# Fitting a nanobody to a DUF5817 protein

The surface this nanobody covers is a helix and its neighboring strand and loops, on a DUF5817 domain-containing protein from an unclassified Methanimicrococcus. All structures here are modeled, so every effect on binding is a prediction, not a measurement.

Target: MSWYVFICPKCQSQAQLWQPGHKTVACQKCGAKLQTDSLRFFGPFETQAEAVEKRSVLQAELSQTPGSLSASALTAPVDKEVLIKPIKVKKPQQIILDILKENGTMIVADCEFYCGERGVDGDDFHKILDKLIQAGEVYRPDKGLIALV

Starting nanobody: EVQLVESGGGLVQPGGSLRLSCAASGRIPNIVLMGWYRQAPGKGRELVAGILYGSGRTGYADSVKGRFTISRDNAKNTLYLQMNSLRPEDTAVYYCAFEAMIPVGGTPVFTFYWGQGTLVTVSS

Predicted structure:
Amino acid sequence: MSWYVFICPKCQSQAQLWQPGHKTVACQKCGAKLQTDSLRFFGPFETQAEAVEKRSVLQAELSQTPGSLSASALTAPVDKEVLIKPIKVKKPQQIILDILKENGTMIVADCEFYCGERGVDGDDFHKILDKLIQAGEVYRPDKGLIALV
Amino acid sequence: EVQLVESGGGLVQPGGSLRLSCAASGRIPNIVLMGWYRQAPGKGRELVAGILYGSGRTGYADSVKGRFTISRDNAKNTLYLQMNSLRPEDTAVYYCAFEAMIPVGGTPVFTFYWGQGTLVTVSS
């Protein structure tokens, strides 16, 4: 899935990553709730790391001239519409597996936190984690840690 | 509770030089940007010089290009700012900052770790 970067039009001081799937996004600095169909995006980027590099350049530019919006000559969608694909609802098991795939070995509590951000209830998390361990897809390399087999 | 500790500020005459240093008191995972910022009286905090953690690319505010040099020592986890040909308008509190990305795998959040600041006064 592609990654994008936008600059908050309200505060003009924050660059953030975005992936298609939601109609709104909050600015992590000023808290403004932004309609994604009214945002301009830099991208697409194939990997998170590429998007982070662009975001960090933009953030540095904004920090040199606070309140300015930098134009990018590299890649930018110029139309006002954001192509929003329907998000397939992922099963809780797949959410856990995806988090572990992205992060490697993790503290169980951290994995629970990230899964909670994606709508997996804490009680369900532990039941599903136990099932994944019994199925041989996840293991405990040490006390309080989990990893993909 | 990671703290960044700056040193090297002070009073200097125009045309003089100072070297600022910044060391972290502990580990900061997933750093994406390291930089020196300054805040002059009555103004906002602005980035003066930065290094992208991954690529090592550097960038400078136009007002300091050619006079200031940012560098890092990876073995010592230390960030430096060499300031040459100082001018009265460079008078400000200078802050070291590291920006980190957390959490990984969810919605990324970017957060700054700031130093306490060191005063640089350029005055005849």
């Amino acid at each position: 899935m592609s990654w994008y970067v936008f600059i908050c039009p309200k505060c003009q001081s924050q660059a953030q990553l975005w992936q298609p799937g939601h109609k709104t996004v909050a600015c992590q600095k000023c808290g403004a709730k932004l309609q994604t169909d009214s945002l301009r995006f830099f991208g697409p980027f194939e990997t998170q790391a590429e998007a982070v590099e662009k975001r960090s350049v933009l953030q540095a530019e904004l920090s040199q001239t606070p309140g300015s919006l930098s134009a990018s000559a590299l890649t930018a969608p110029v139309d006002k519409e954001v192509l929003i694909k329907p998000i397939k609802v992922k099963k809780p098991q797949q959410i856990i597996l995806d988090i572990l795939k992205e992060n490697g070995t993790m503290i169980v509590a951290d994995c629970e936190f990230y899964c909670g951000e994606r709508g997996v209830d804490g009680d369900d998390f532990h039941k599903i984690l136990d099932k994944l361990i019994q199925a041989g897809e996840v293991y405990r390399p040490d006390k309080g840690l989990i990893a993909l087999v | 509770e990671v703290q960044l500790v700056e040193s090297g500020g002070g009073l200097v005459q125009p045309g003089g030089s100072l070297r600022l240093s910044c060391a972290a008191s502990g580990r900061i995972p997933n750093i994406v940007l390291m930089g020196w910022y300054r805040q002059a009286p009555g103004k906002g905090r602005e980035l003066v010089a930065g290094i992208l953690y991954g690529s090592g690319r550097t960038g400078y505010a136009d007002s300091v290009k050619g006079r200031f040099t940012i560098s890092r020592d990876n073995a010592k986890n230390t960030l430096y700012l060499q300031m040459n040909s100082l001018r009265p308008e460079d008078t400000a509190v200078y802050y070291c900052a590291f920006e980190a990305m957390i959490p990984v795998g969810g919605t990324p959040v970017f957060t700054f770790y700031w130093g306490q600041g060191t005063l640089v006064t350029v005055s005849s």

Numbering runs sequentially along each chain, without an antibody scheme. Changes are always in the binder, and each trial is compared with the baseline, the best design so far.

## The helix and the neighboring strand

Problem: Trial 1 changes L to R at position 52, R to S at 57 and P to L at 103. L52 packs against target E53 and S56, R57 forms a salt bridge with E53, and P103 has no steady contact. What happens?

Solution: Predicted affinity falls sharply, and no reliable pose emerges. Disturbing two partners of E53 at once may be responsible.

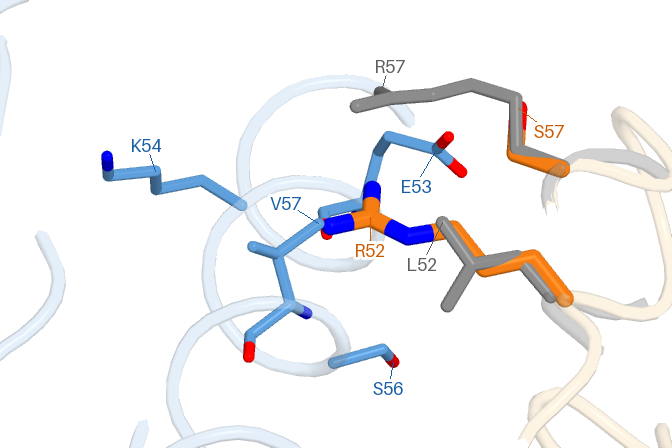
L to R at 52 and R to S at 57, overlaid on the baseline pose near E53 and S56, with old side chains gray, new ones orange and target residues blue. The close-ups each come from a single predicted structure, whose polar contacts are dashed; a bond that most other predictions lack is treated as absent in the text.

Problem: Trial 2 changes I to R at position 102 and P to L at 108. I102 lacks steady contacts, while P108 rests on target W3 and L17 and hydrogen-bonds to Q28 through its backbone. How does the pair fare?

Solution: Predicted affinity rises, making this the baseline. R102 finds no steady partner, while L108 keeps the Q28 bond and packs on target Q48. The pose shifts: binder L33 reaches A60, and Y37 gains a hydrogen bond to A60's backbone and packs on S63. Binder L47 loses S63, and L52 loses S56. The new seating may explain the gain.

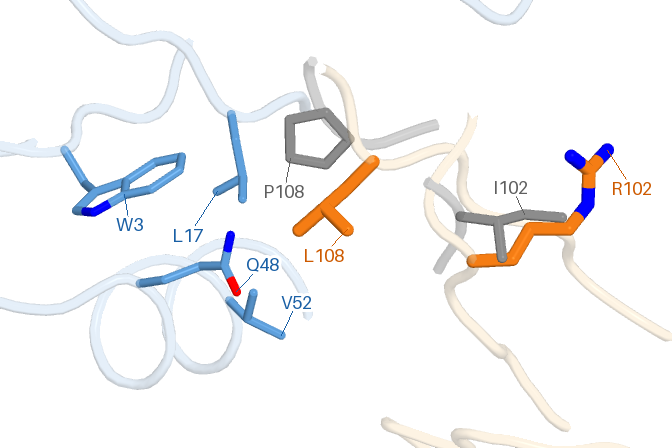
P to L at 108 and I to R at 102, with target W3, L17 and Q48.

Problem: Trial 3 changes L to T at position 33, L to M at 108 and V to R at 109. L33 touches target A60, L108 meets Q28 and Q48, and V109 grazes Q28. Which way does the prediction move?

Solution: The baseline stays, because predicted affinity falls. T33 moves to target S56, M108 trades Q48 for L17, and R109 only brushes Q28. The shifted pose loses hydrogen bonds from binder Y37 and R45 to the backbones of A60 and T65, a plausible cost.

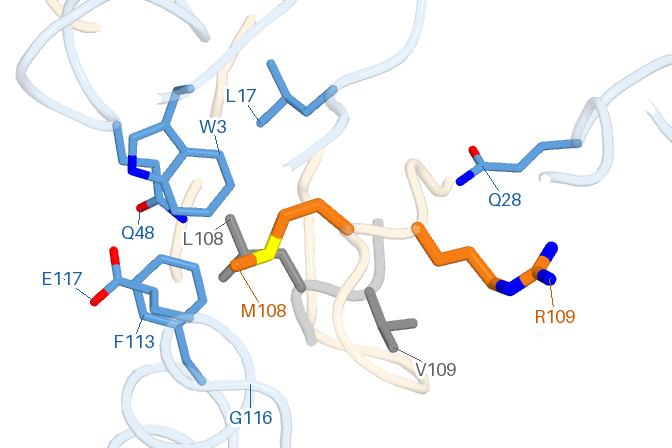
L to M at 108 and V to R at 109 near target L17, Q28 and Q48, with the old binder overlaid on the new pose.

Problem: Trial 4 changes S to A at position 55, E to D at 99 and V to L at 109. S55 hydrogen-bonds to target E53, E99 pairs with R55, and V109 skims Q28. What follows?

Solution: Predicted affinity rises, and all three changes carry forward. A55 gives up the hydrogen bond, but the shorter D99 keeps the salt bridge and the longer L109 packs against Q28. Binder L33 adds target S56, while Y60 loses a backbone bond to A73. Better packing may outweigh the lost bonds.

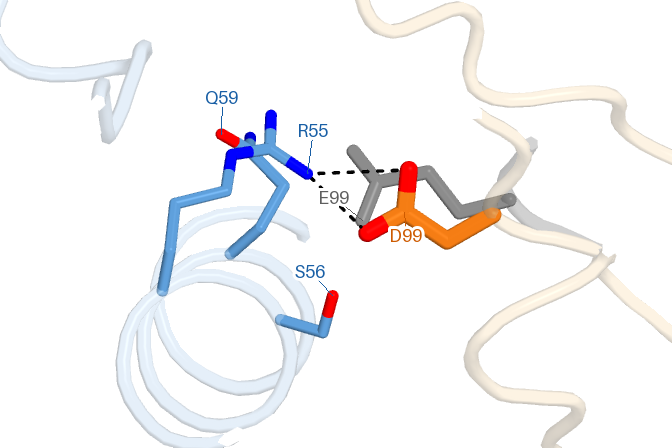
E to D at 99 near target R55, with the old binder overlaid on the new pose.

## Around target V52 and E53

Problem: Trial 5 changes V to P at position 32 and T to A at 58. V32 lies against target V52, and T58 has no steady partner. What is the effect?

Solution: The pair becomes the baseline as predicted affinity rises. The pose shifts, yet P32 still meets V52 and A58 makes no steady contact. Contacts do not explain the gain, though proline may stiffen CDR1.

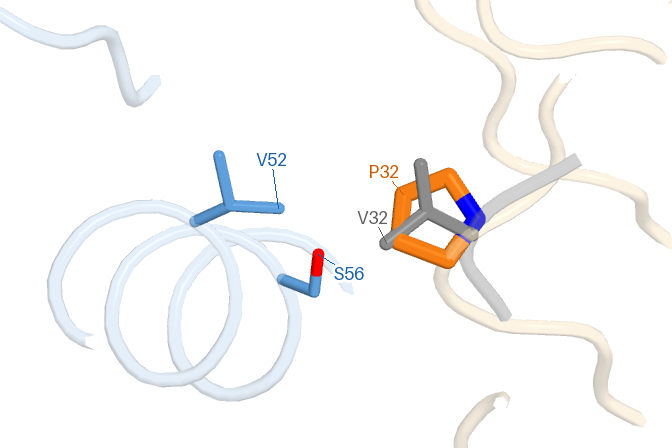
V to P at 32, with target V52 and S56.

Problem: Trial 6 changes P to L at position 32 and G to L at 106. P32 packs on target V52, and G106 lightly touches W3 and Q19. How do two leucines fare?

Solution: Predicted affinity falls, so neither is kept. L32 retains V52, and L106 has no steady contact. Losing proline's rigidity or glycine's backbone freedom could be the cause.

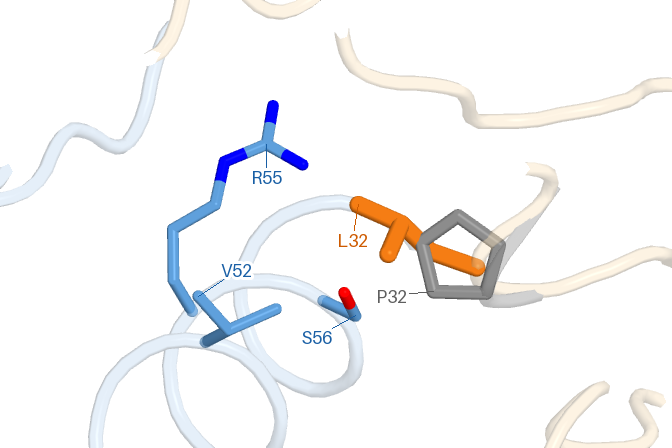
P to L at 32 near target V52, with the old binder overlaid on the new pose.

Problem: Trial 7 changes R to N at position 57 and L to I at 109. R57 bridges to target E53, and L109 rests on Q28. What results?

Solution: Predicted affinity holds about level, and the baseline stands. In a shifted pose, I109 keeps Q28 while N57 only grazes E53, suggesting this salt bridge is dispensable.

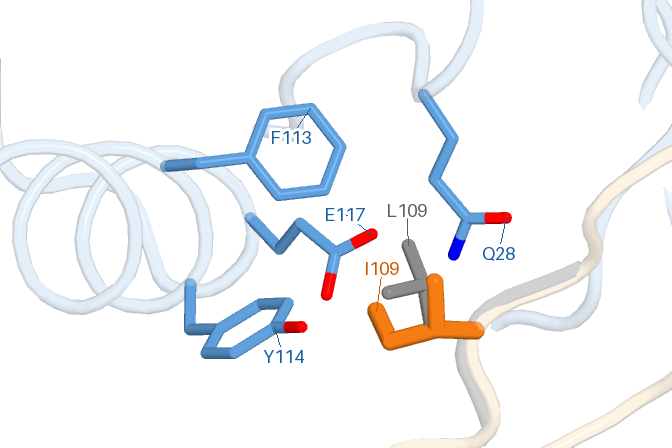
L to I at 109 near target Q28, with the old binder overlaid on the new pose.

## CDR3 and the target's Q28, R55 and Q59

Problem: Trial 8 changes L to Q at position 33, F to W at 110 and F to Y at 112. L33 covers target S56 and A60. F110 packs on L17 and R55, with a backbone bond to Q28, and F112 lies on Q59 and S63. What happens?

Solution: Predicted affinity falls steeply, and the variant is dropped. With no dependable pose, added bulk and polarity at these packing sites are only suspects.

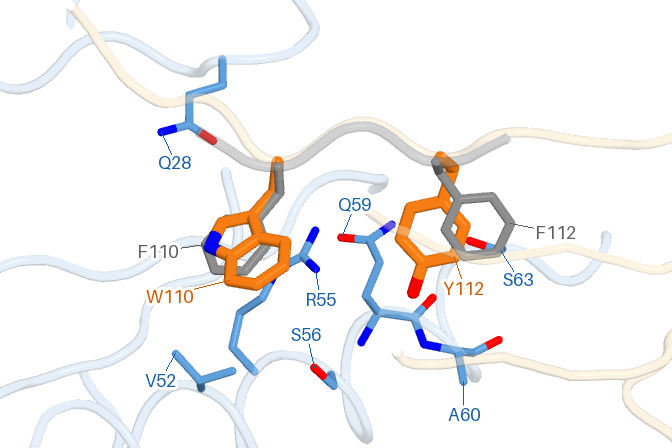
F to W at 110 and F to Y at 112, overlaid on the baseline pose near target R55, Q59 and S63.

Problem: Trial 9 changes T to I at position 107 and F to S at 112. T107 brushes target L17, and F112 covers Q59 and S63. How does this compare?

Solution: The baseline remains after a large fall in predicted affinity. No trustworthy pose forms, perhaps because serine cannot replace the ring's broad packing surface.

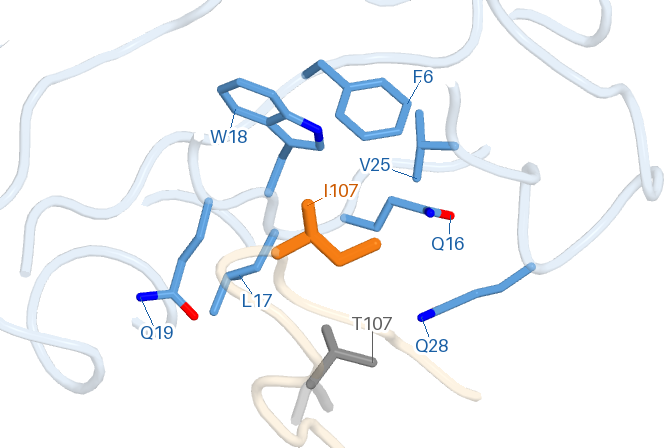
T to I at 107, overlaid on the baseline pose near target L17 and Q19.

Problem: Trial 10 changes L to F at position 33 and F to P at 110. L33 touches target S56 and A60, while F110 meets L17, R55 and Q28. What follows?

Solution: Predicted affinity falls a long way, so both changes are discarded. F33 keeps only A60. P110 touches Q28 and R55 but loses L17 and the backbone bond, plausibly because proline has no amide hydrogen to donate. Binder L109 also leaves Q28, though M101 gains R55.

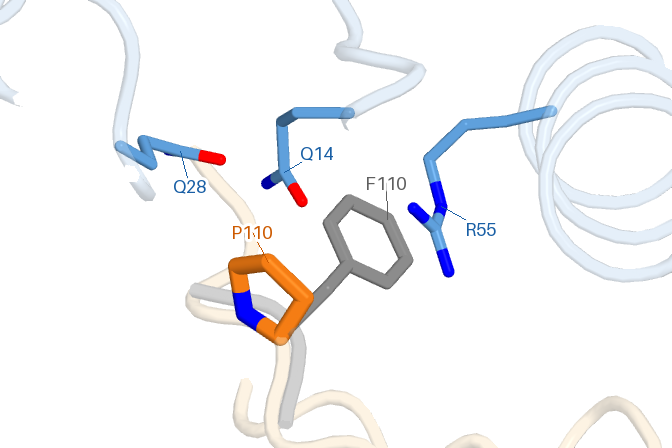
F to P at 110 near target Q28 and R55, with the old binder overlaid on the new pose.

Problem: Trial 11 changes D to P at position 99 and T to Q at 107. D99 pairs with target R55, and T107 skims L17. What is the outcome?

Solution: A steep fall in predicted affinity leaves the baseline in place. The pose is uncertain, but proline cannot form the salt bridge and may distort CDR3.

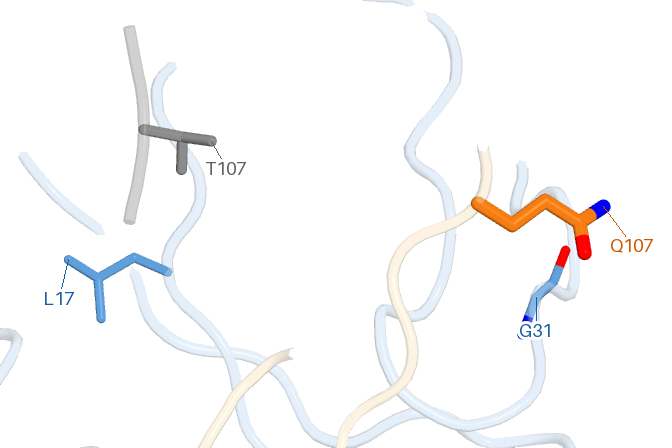
T to Q at 107, overlaid on the baseline pose near target L17.

Problem: Trial 12 changes L to Y at position 52 and D to T at 99. L52 sits against target E53 and V57, and D99 bridges to R55. How does this pair do?

Solution: Predicted affinity falls heavily, with no reliable pose, and the baseline stays. Both trials that remove the acid at 99 fare badly, suggesting its charge matters, although tyrosine could also crowd the helix.

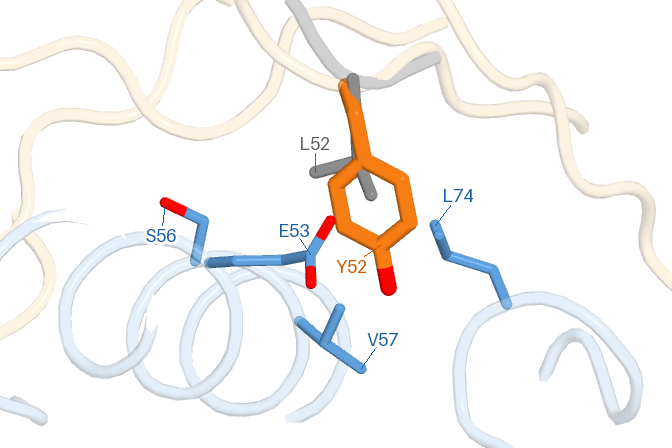
L to Y at 52, overlaid on the baseline pose near target E53 and V57.

## Around target S56 and A60

Problem: Trial 13 changes L to I at position 33, R to F at 57 and L to V at 109. L33 spans target S56 and A60, R57 pairs with E53, and L109 meets Q28. What happens?

Solution: Predicted affinity falls, and nothing carries forward. In the shifted pose, I33 keeps only S56, F57 leaves E53 to graze V78, and V109 retains Q28. Several modest losses may add up.

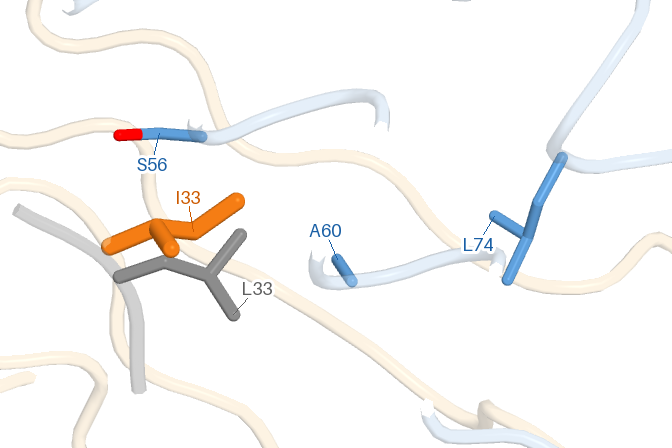
L to I at 33, with target S56 and A60.

Problem: Trial 14 changes L to I at position 33 and L to G at 109. The leucines touch target S56 and A60, and Q28, respectively. What results?

Solution: The baseline survives as predicted affinity falls. The pose shifts, I33 again misses A60, and G109 hardly reaches Q28. Binder F110 gains target V52 but loses its Q28 bond, so a looser hold on Q28 may contribute.

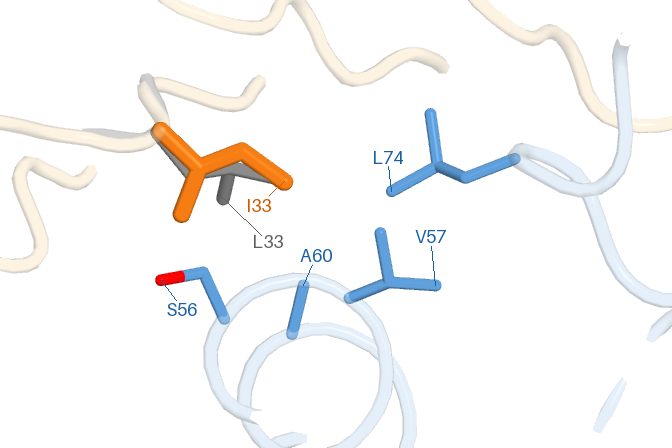
L to I at 33 near target S56 and A60, with the old binder overlaid on the new pose.

Problem: Trial 15 changes L to S at position 33 and M to Y at 101. L33 rests on target S56 and A60, and M101 on V52. Which way does this go?

Solution: Predicted affinity is essentially unchanged, so the baseline stays. In a shifted pose, S33 only brushes S56, Y101 packs on V52, and binder L108 gains L17. These contacts may compensate, so losing A60 need not be costly.

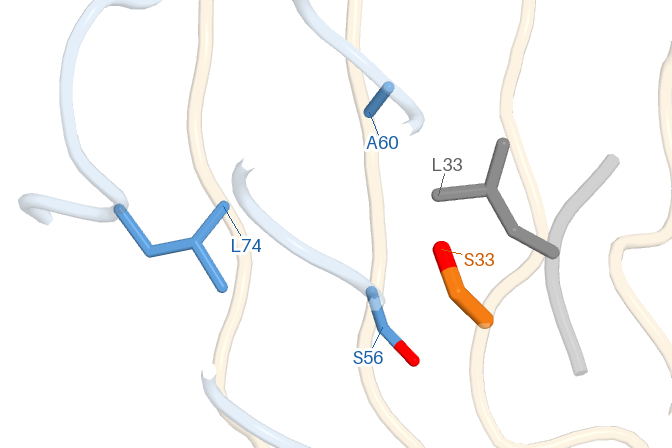
L to S at 33, with target S56 and A60.

## What the target wants

The best design comes from trial 5 and includes the changes from trials 2 and 4. Its predicted affinity is far above the start's, and its interface is modeled with confidence.

Best design: EVQLVESGGGLVQPGGSLRLSCAASGRIPNIPLMGWYRQAPGKGRELVAGILYGAGRAGYADSVKGRFTISRDNAKNTLYLQMNSLRPEDTAVYYCAFDAMRPVGGTLLFTFYWGQGTLVTVSS

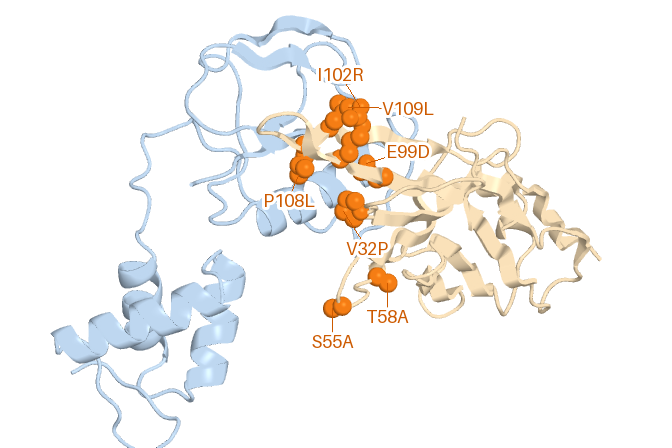
The whole final complex, target pale blue and binder pale orange, with side chains that differ from the start as orange spheres.

The predictions favor nonpolar packing along the target helix: binder P32 and M101 on V52, L52 on E53 and V57, L33 on S56 and A60, and F112 on Q59 and S63. They also favor an acid at binder position 99 facing target R55. Around target Q28, they favor leucine at 108, leucine or isoleucine at 109 and phenylalanine at 110, with backbone hydrogen bonds from 108 and 110. Framework residues Y37, R45, L47 and W114 hold the target stretch from A60 to T65.

The salt bridge to target E53 looks optional, and binder position 33 shows some tolerance. The predictions discourage removing the acid at 99, replacing L52, F110 or F112, or shrinking 109 to glycine. Every trial combines changes, so these preferences remain inferences.